# Substitutions in a minibinder against a Bacteroidales HU protein

The target was an HU family DNA-binding protein from Bacteroidales, and the starting design was an 88-residue minibinder. All structures and binding effects described here were computed, and none was measured.

Target sequence: MDNKTLIDNLSRRLDVSRDTVVALIDGLAKTVGECGAELDSVAIPSFGTFEPRKRLERVALHPATGKRLLVPPKIVMTFKPSVSLKQKIRNGE

Starting binder: SREIRQLRRFLKRWENNANEAGRGLPGFSFRAEFIEDKDDSEKSYIEYILRAGDKVRGYRAYNSGSKLDGDGKPAFEMLELLMYVALQ

This is the structural model for those sequences.
């Protein structure tokens, strides 16, 4: 994903400055991170759902030493687009 | 109504965080309003009113309960989709 291309596309499509787009993106990323840390799902009608997923504790090998490591649980955010958003993308949006 | 409260909280956080990130820029305001049709719930919708400086966009979201698989695309692409739909 190319940040410069994304910022340029959004700036043109929304008719706002690049600095405005950067502020929107930074604000959104921080907001999603805060929701994930709180294990909050957020459903945005006609757009989709941000769902936190708790990855379970597991055992992995340290790439440098080969020793077994206990990998702690962590939270990841997933996005599931709505049916209406998928239809909009398919129809050439 | 828990979903609506969560949506409003999300939009308020995004508005606050965007205004903080864009200090010195014209302000952001992100609002969502319920428009309830008491006779037919399928005609009820959420109206988004999204402002960035002097640009204001409205978007109506009717009730659609379907959810589909995530596609594993990078976070930037999901952000582009969110911003495109939300600011159109």
């Amino acid at each position: 994903m190319d940040n410069k291309t994304l910022i340029d596309n959004l700036s043109r499509r929304l008719d706002v400055s690049r600095d405005t787009v950067v502020a929107l993106i930074d604000g959104l990323a921080k907001t999603v991170g805060e929701c994930g840390a709180e294990l909050d799902s957020v459903a945005i009608p006609s757009f989709g759902t941000f769902e936190p997923r708790k990855r379970l504790e597991r055992v992995a090998l340290h790439p440098a030493t080969g020793k077994r490591l206990l990998v702690p649980p962590k939270i990841v955010m997933t996005f599931k687009p709505s049916v209406s958003l998928k239809q909009k993308i398919r129809n050439g949006e | 109504s828990r979903e609506i409260r969560q949506l409003r909280r999300f939009l308020k956080r995004w508005e606050n965080n965007a205004n903080e990130a864009g200090r010195g820029l014209p302000g952001f305001s992100f609002r969502a309003e319920f428009i309830e049709d008491k006779d037919d719930s399928e005609k009820s919708y959420i109206e988004y009113i999204l402002r960035a400086g002097d640009k204001v966009r409205g978007y109506r979201a009717y009730n659609s309960g379907s959810k589909l698989d995530g596609d594993g695309k990078p976070a930037f692409e999901m952000l582009e989709l969110l911003m495109y739909v939300a600011l159109q």

The binder's first helix lay along a target helix, with Phe10 and Trp14 against target Leu28 and Thr31. Beside them, binder Arg9, Arg13 and Glu20 formed salt bridges with target Asp40, Glu38 and Lys30, respectively. The binder's strands reached target Leu14 to Val16 as well as Leu24, Ile44 and Pro45, while its second helix rested Leu82 on target Leu28 and Phe47.

## Step 1: L81I

Binder Leu81, in the second helix, had no steady contact with the target. Its isomer, isoleucine, came out ahead in the prediction, and this variant became the incumbent, the design to beat.

Ile81 made no steady contact in this model either, but binder Leu50 now met target Thr20 and Leu24, and binder Ala52 met target Val16. The benefit may have come from a change in how the binder sat.

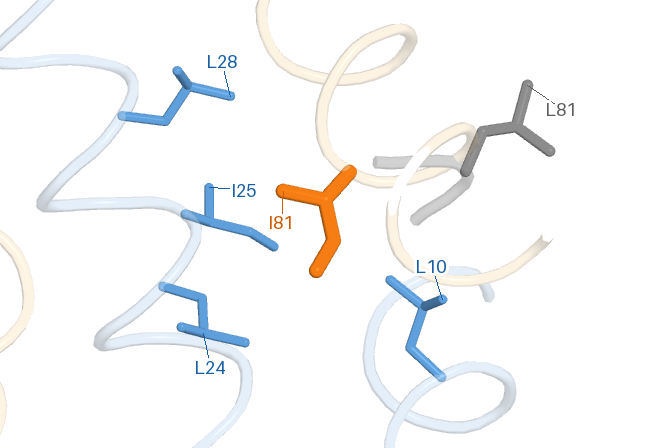
L81I near target Leu10, Leu24, Ile25 and Leu28 (blue), with the old binder overlaid on the new pose, the old side chain gray and the new one orange. Each close-up shows one of several predicted models, with close polar atoms joined by dashes; only those that persist from model to model count as bonds in the text.

## Step 2: F10M+E77A+A86L

Binder Phe10 sat in a hydrophobic patch including target Leu28, Val32 and Phe50. In the second helix, Glu77 grazed target Arg13 and Ala86 had no regular partner. The combination scored below the incumbent and was dropped.

Met10 reached target Cys35 but lost those three hydrophobic partners, while Ala77 and Leu86 made only glancing contacts. Methionine may have filled the patch less well than a ring, though its effect was not isolated.

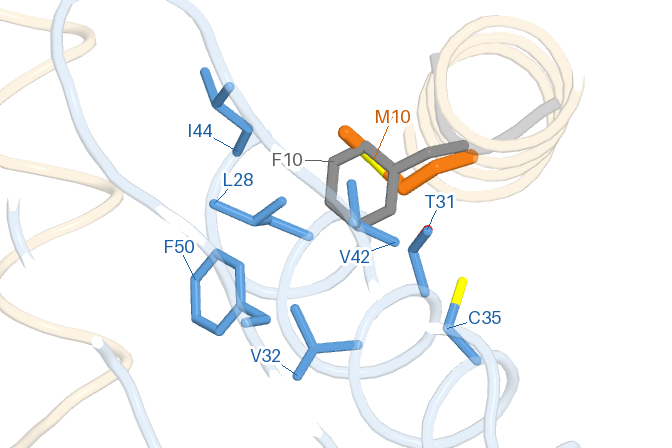
F10M among target Leu28, Thr31, Val32, Cys35, Val42, Ile44 and Phe50.

## Step 3: L7K+A21L+L50F

In the first helix, Leu7 lay on target Val42, Ile44 and Pro45, and Ala21 on target Ala23. The binder's strand residue Leu50 touched target Val16, Thr20 and Leu24. Together the substitutions were predicted to weaken binding and were discarded.

Lys7 only skimmed the target, Leu21 added target Asp26, and Phe50 lost target Val16. Putting a charge on a nonpolar surface was one plausible cost.

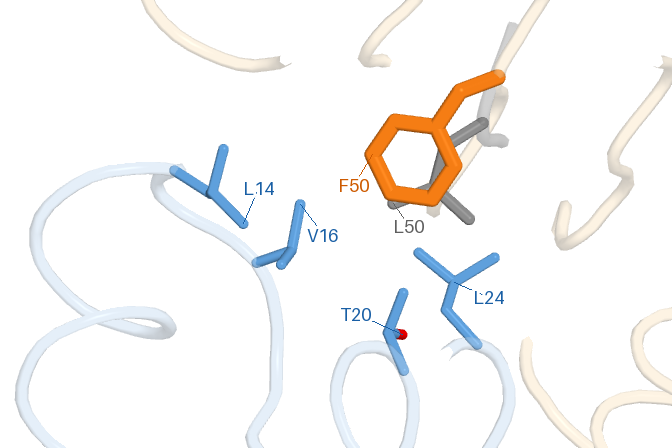
L50F beside target Leu14, Val16, Thr20 and Leu24.

## Step 4: R9K+R23K+R57L

Binder Arg9 paired with target Asp40, and loop residue Arg23 had no lasting contact. From the third strand, Arg57 bonded to the backbone of target Leu14 and paired with target Asp15. The variant came out behind in the prediction, so the incumbent stayed.

Lys9 kept its salt bridge and Lys23 remained unengaged. Leu57 exchanged its polar contacts for target Leu24, which binder Leu50 no longer touched, making this substitution the likeliest cause.

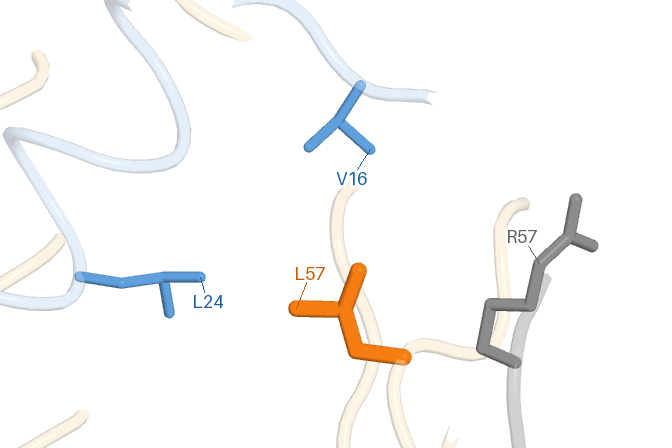
R57L near target Val16 and Leu24, with the old binder overlaid on the new pose.

## Step 5: L7F+R9M+F76L

Binder Leu7 covered target Val42, Ile44 and Pro45, binder Arg9 paired with target Asp40, and Phe76, in a binder loop, had no steady partner. This set was predicted to be damaging and was not kept.

Phe7 lost target Val42, Met9 made no salt bridge, and Leu76 brushed target Arg13. Binder Phe10 also lost target Ile44, so the added ring may have disturbed nearby packing.

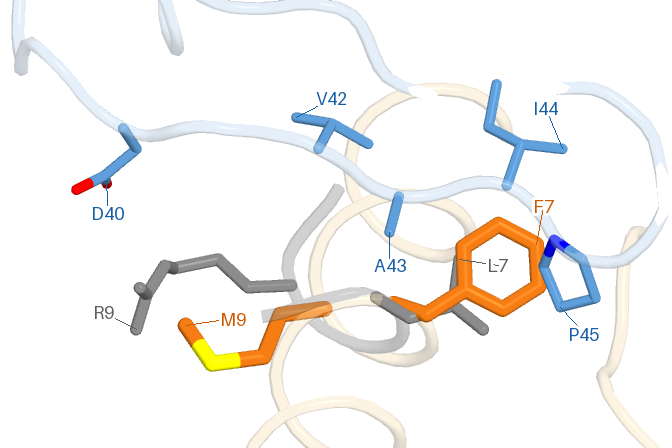
L7F+R9M beside target Asp40, Val42, Ala43, Ile44 and Pro45.

## Step 6: G58I+F76T+L87Y

Binder Gly58 in the third strand, Phe76 in a loop and Leu87 in the second helix all lacked steady target contacts. The variant scored above the incumbent and replaced it.

Tyr87 settled against target Phe79, Thr76 grazed target Arg13, and Ile58 stayed off the interface. Elsewhere, binder Arg9 gained a salt bridge to target Glu38. Aromatic packing offered a reasonable explanation, but the credit could not be divided among the three substitutions.

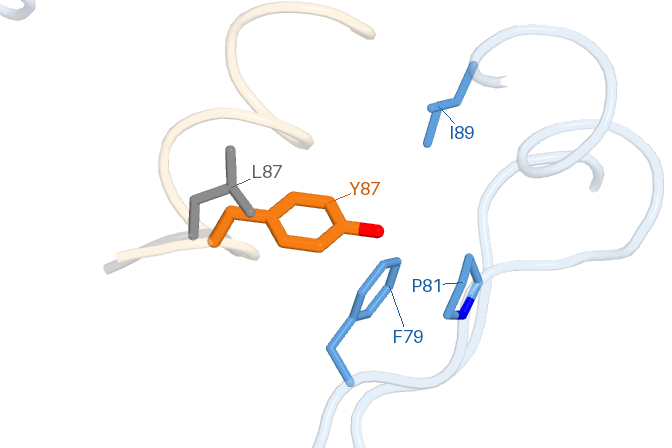
L87Y with target Phe79, Pro81 and Ile89.

## Step 7: E77R

Binder Glu77 now lay against target Leu10, Arg13 and Leu14, forming a salt bridge with the arginine. Reversing its charge was predicted to weaken binding, and glutamate was retained.

Arg77 still touched target Arg13 and Leu14, but lost target Leu10 and the salt bridge. The positive target side chain probably favored an acidic neighbor.

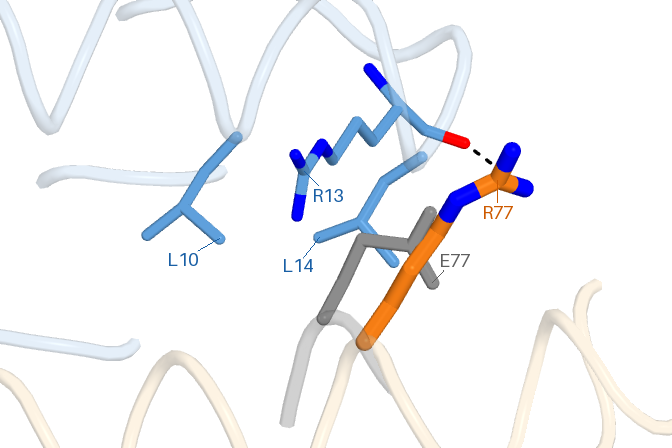
E77R against target Leu10, Arg13 and Leu14.

## Step 8: W14L+L82M+A86W

Binder Trp14 covered target Gly27, Leu28 and Thr31 and hydrogen-bonded to the backbone of target Leu24. Binder Leu82 touched target Leu28 and Phe47, and binder Ala86 nestled against target Phe47, Phe50 and Phe79. The trio came out behind in the prediction and was set aside.

Leu14 lost the hydrogen bonds and the contact with glycine, whose lack of a side chain leaves room for a flat ring. Met82 and Trp86 both left the target's phenylalanines for other partners. Any of these changes could have contributed.

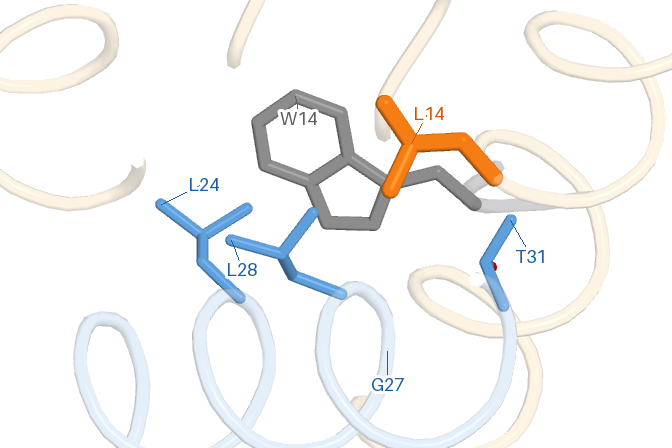
W14L over target Leu24, Gly27, Leu28 and Thr31.

## Step 9: R13I

The binder's Arg13, in the first helix, paired with target Glu38 and met target Thr31 through packing and a backbone hydrogen bond. Isoleucine scored far below the incumbent and was rejected.

Ile13 kept only the packing on target Thr31, and several contacts elsewhere disappeared. The site appeared to need a long, positive side chain able to reach the glutamate.

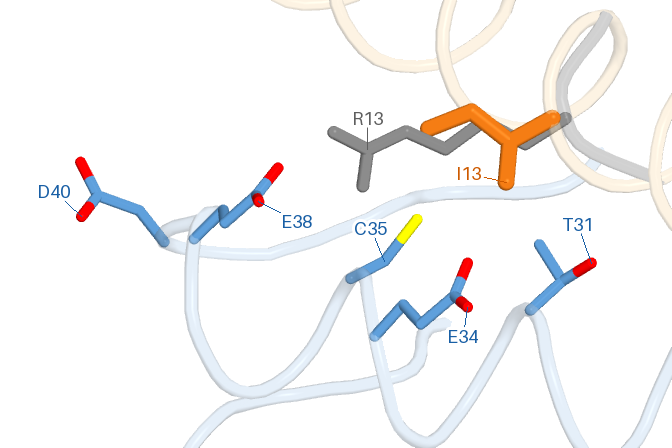
R13I near target Thr31, Glu34, Cys35, Glu38 and Asp40.

## Step 10: K67I

Lys67, in the binder's fourth strand, had no persistent target contact. Isoleucine was predicted to be advantageous and was carried forward.

Ile67 only brushed target Lys88, but the backbone of binder Gly65 gained a hydrogen bond to that lysine, and binder Thr76 gained one to target Arg13. Removing a positive charge may have eased the lysine's approach, outweighing losses such as the salt bridge between binder Arg57 and target Asp15.

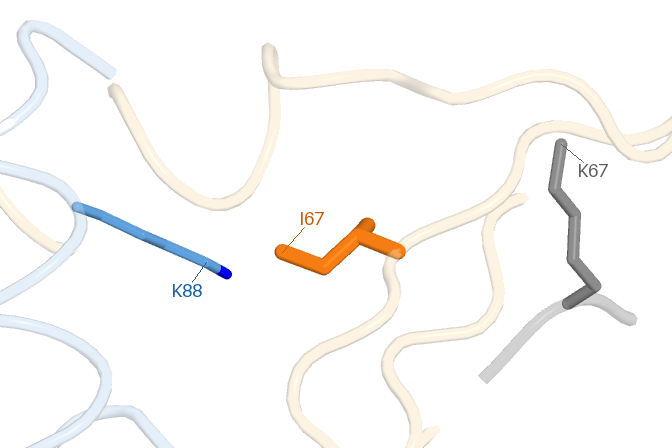
K67I near target Lys88, with the old binder overlaid on the new pose.

## Step 11: Q6Y

Gln6, early in the binder's first helix, lightly touched target Ser41 and Val42. Tyrosine scored about level with the incumbent, which stayed.

Tyr6 made the same marginal contacts, suggesting that extra bulk at this edge found little to cover.

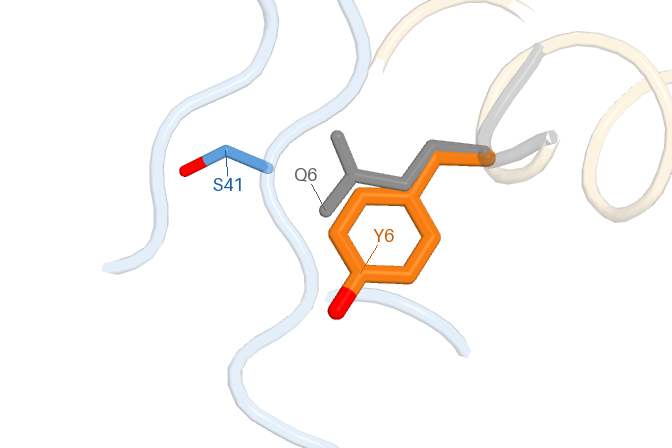
Q6Y beside target Ser41.

## Step 12: A18F+S64A+E77M

Binder Ala18, in the first helix, sat on target Leu24, and loop residue Ser64 grazed target Ser46. Binder Glu77 held target Leu10, Arg13 and Leu14. The combination was predicted to be severely damaging and was dropped.

Phe18 spread onto target Gly27 and Leu28, already partners of binder Trp14. Ala64 made no steady contact, and Met77 kept only target Leu14. Crowding and the loss of the Glu77 salt bridge were both plausible causes.

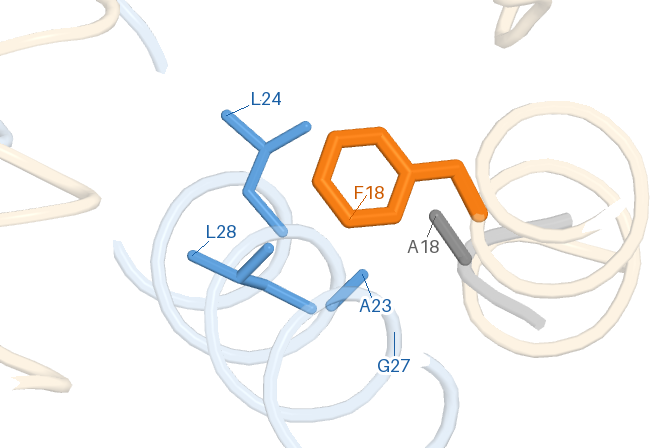
A18F against target Ala23, Leu24, Gly27 and Leu28.

## Step 13: N17M

Binder Asn17, in the first helix, touched target Gly27 and Lys30 and hydrogen-bonded to target Thr31 and Glu34. Methionine was predicted to be tolerated but did not displace the incumbent.

Met17 lay along target Gly27, Lys30 and Glu34 without those hydrogen bonds, so packing may have compensated for them.

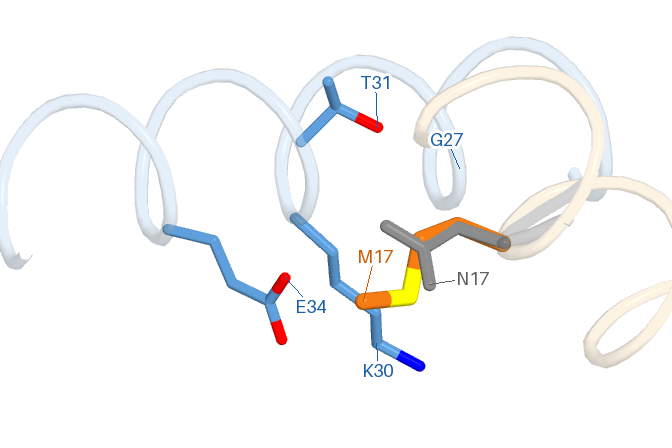
N17M with target Gly27, Lys30, Thr31 and Glu34.

## Step 14: L82I

Binder Leu82 rested on target Leu28 and Phe47. Its isomer scored below the incumbent, and leucine stayed.

Ile82 kept both partners and added target Phe50, but binder Phe10 lost target Ile44 and binder Ala86 lost target Phe47. Branching nearer the backbone may have upset the surrounding fit, although the contacts gave no decisive explanation.

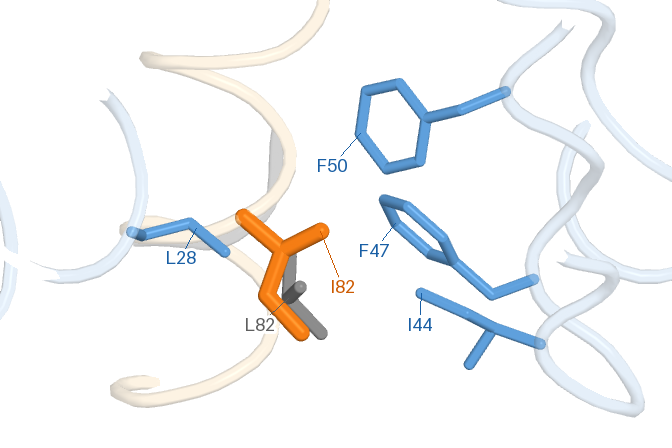
L82I among target Leu28, Ile44, Phe47 and Phe50.

## Step 15: R9Y

Binder Arg9 formed salt bridges with target Glu38 and Asp40. Tyrosine came out roughly even in the prediction and was not adopted.

Tyr9 scarcely reached either acid, while binder Arg13 gained a salt bridge to target Glu34. Either that compensated, or the Arg9 pairs had contributed little.

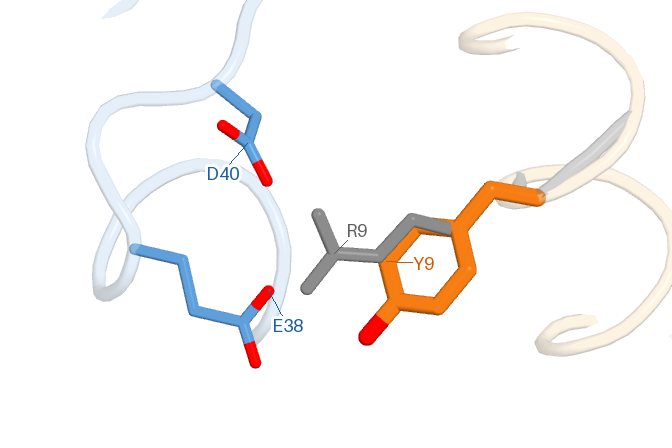
R9Y near target Glu38 and Asp40.

## Step 16: G27N

The binder's Gly27 lay in a loop with no steady target contact. Asparagine was predicted to be tolerated, leaving the incumbent in place.

Asn27 also stayed clear of the target. Binder Lys55 lost some contact with target Asp15 and binder Ala52 gained target Thr20, apparently with little net effect.

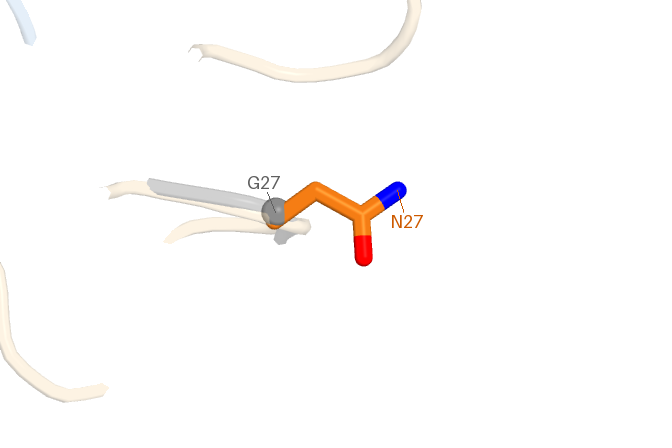
G27N, with no target residue close enough to be drawn.

## Step 17: G27N+S64N+Y87F

Binder Gly27 was unengaged, Ser64 skimmed target Ser46, and Tyr87 leaned on target Phe79. The variant scored about the same as the incumbent, which was retained.

Neither asparagine found a new partner. Phe87 kept target Phe79 and added target Leu85 and Ile89, suggesting that the tyrosine hydroxyl was dispensable.

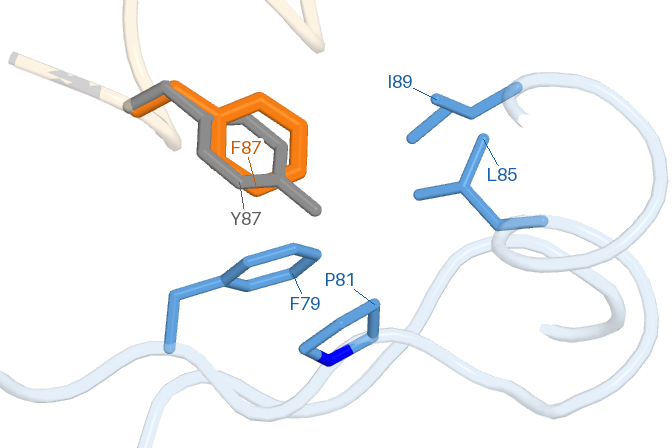
Y87F with target Phe79, Pro81, Leu85 and Ile89.

## Step 18: N17D

Binder Asn17 lay over target Gly27 and Lys30, bonded to target Thr31 and Glu34. Aspartate was predicted to leave binding about unchanged and was not carried forward.

Asp17 still bonded to target Thr31 and gained a salt bridge with target Lys30, but sat close to the negative target Glu34. Attraction and repulsion may have cancelled.

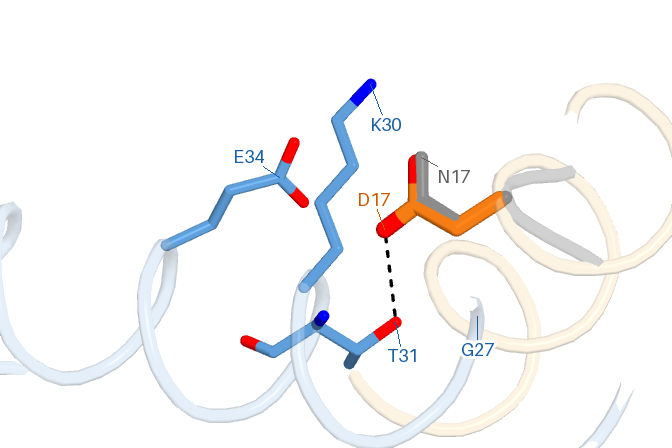
N17D with target Gly27, Lys30, Thr31 and Glu34.

## Step 19: I81K

By now, binder Ile81 was packed against target Leu10, Leu24 and Ile25. Lysine came out far behind in the prediction and was rejected.

Lys81 lost all three partners and merely grazed target Leu6. This hydrophobic patch probably offered nothing to offset the cost of burying a charge.

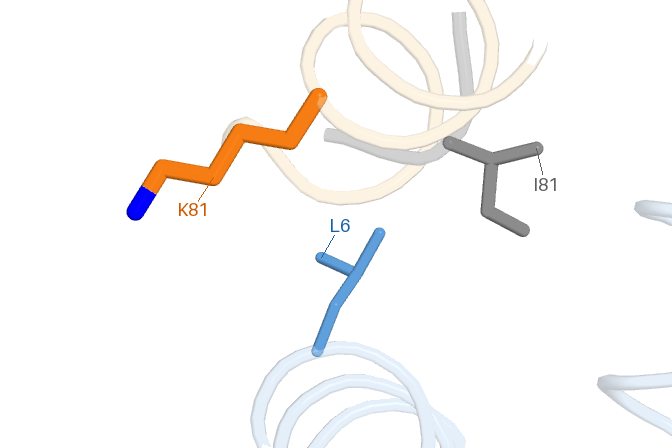
I81K near target Leu6, with the old binder overlaid on the new pose.

## The final design and what the target favored

The best design was the incumbent from step 10, carrying G58I+K67I+F76T+L81I+L87Y. It scored far above the start, and its interface was predicted with confidence.

Final binder: SREIRQLRRFLKRWENNANEAGRGLPGFSFRAEFIEDKDDSEKSYIEYILRAGDKVRIYRAYNSGSILDGDGKPATEMLEILMYVAYQ

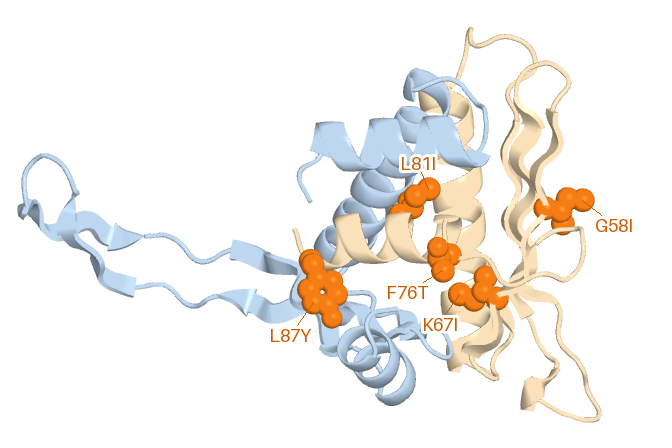
The final complex, with the target pale blue, the binder pale orange and side chains that differ from the start as orange spheres.

The predictions favored a hydrophobic interface carried by both binder helices. In the first, Phe10 and Trp14 covered the surface around target Leu28 and Thr31, flanked by Leu7 and a small Ala18, although these were changed only in combinations. In the second, the preferences were isoleucine at 81, leucine at 82 and, less certainly, a small residue at 86 and either tyrosine or phenylalanine at 87 against target Phe79.

Around that core, the predictions favored binder Arg13 facing target Glu38, binder Glu77 facing target Arg13, and isoleucine over lysine at 67 near target Lys88. Binder Arg57, bonded to the target backbone, probably helped too, while binder positions 6, 9, 17 and 27 tolerated the single substitutions tried. The changes to avoid, by these predictions, were above all a charge at 81 or the loss of arginine at 13, followed by a positive residue at 77 and possibly large rings at 18 and 86.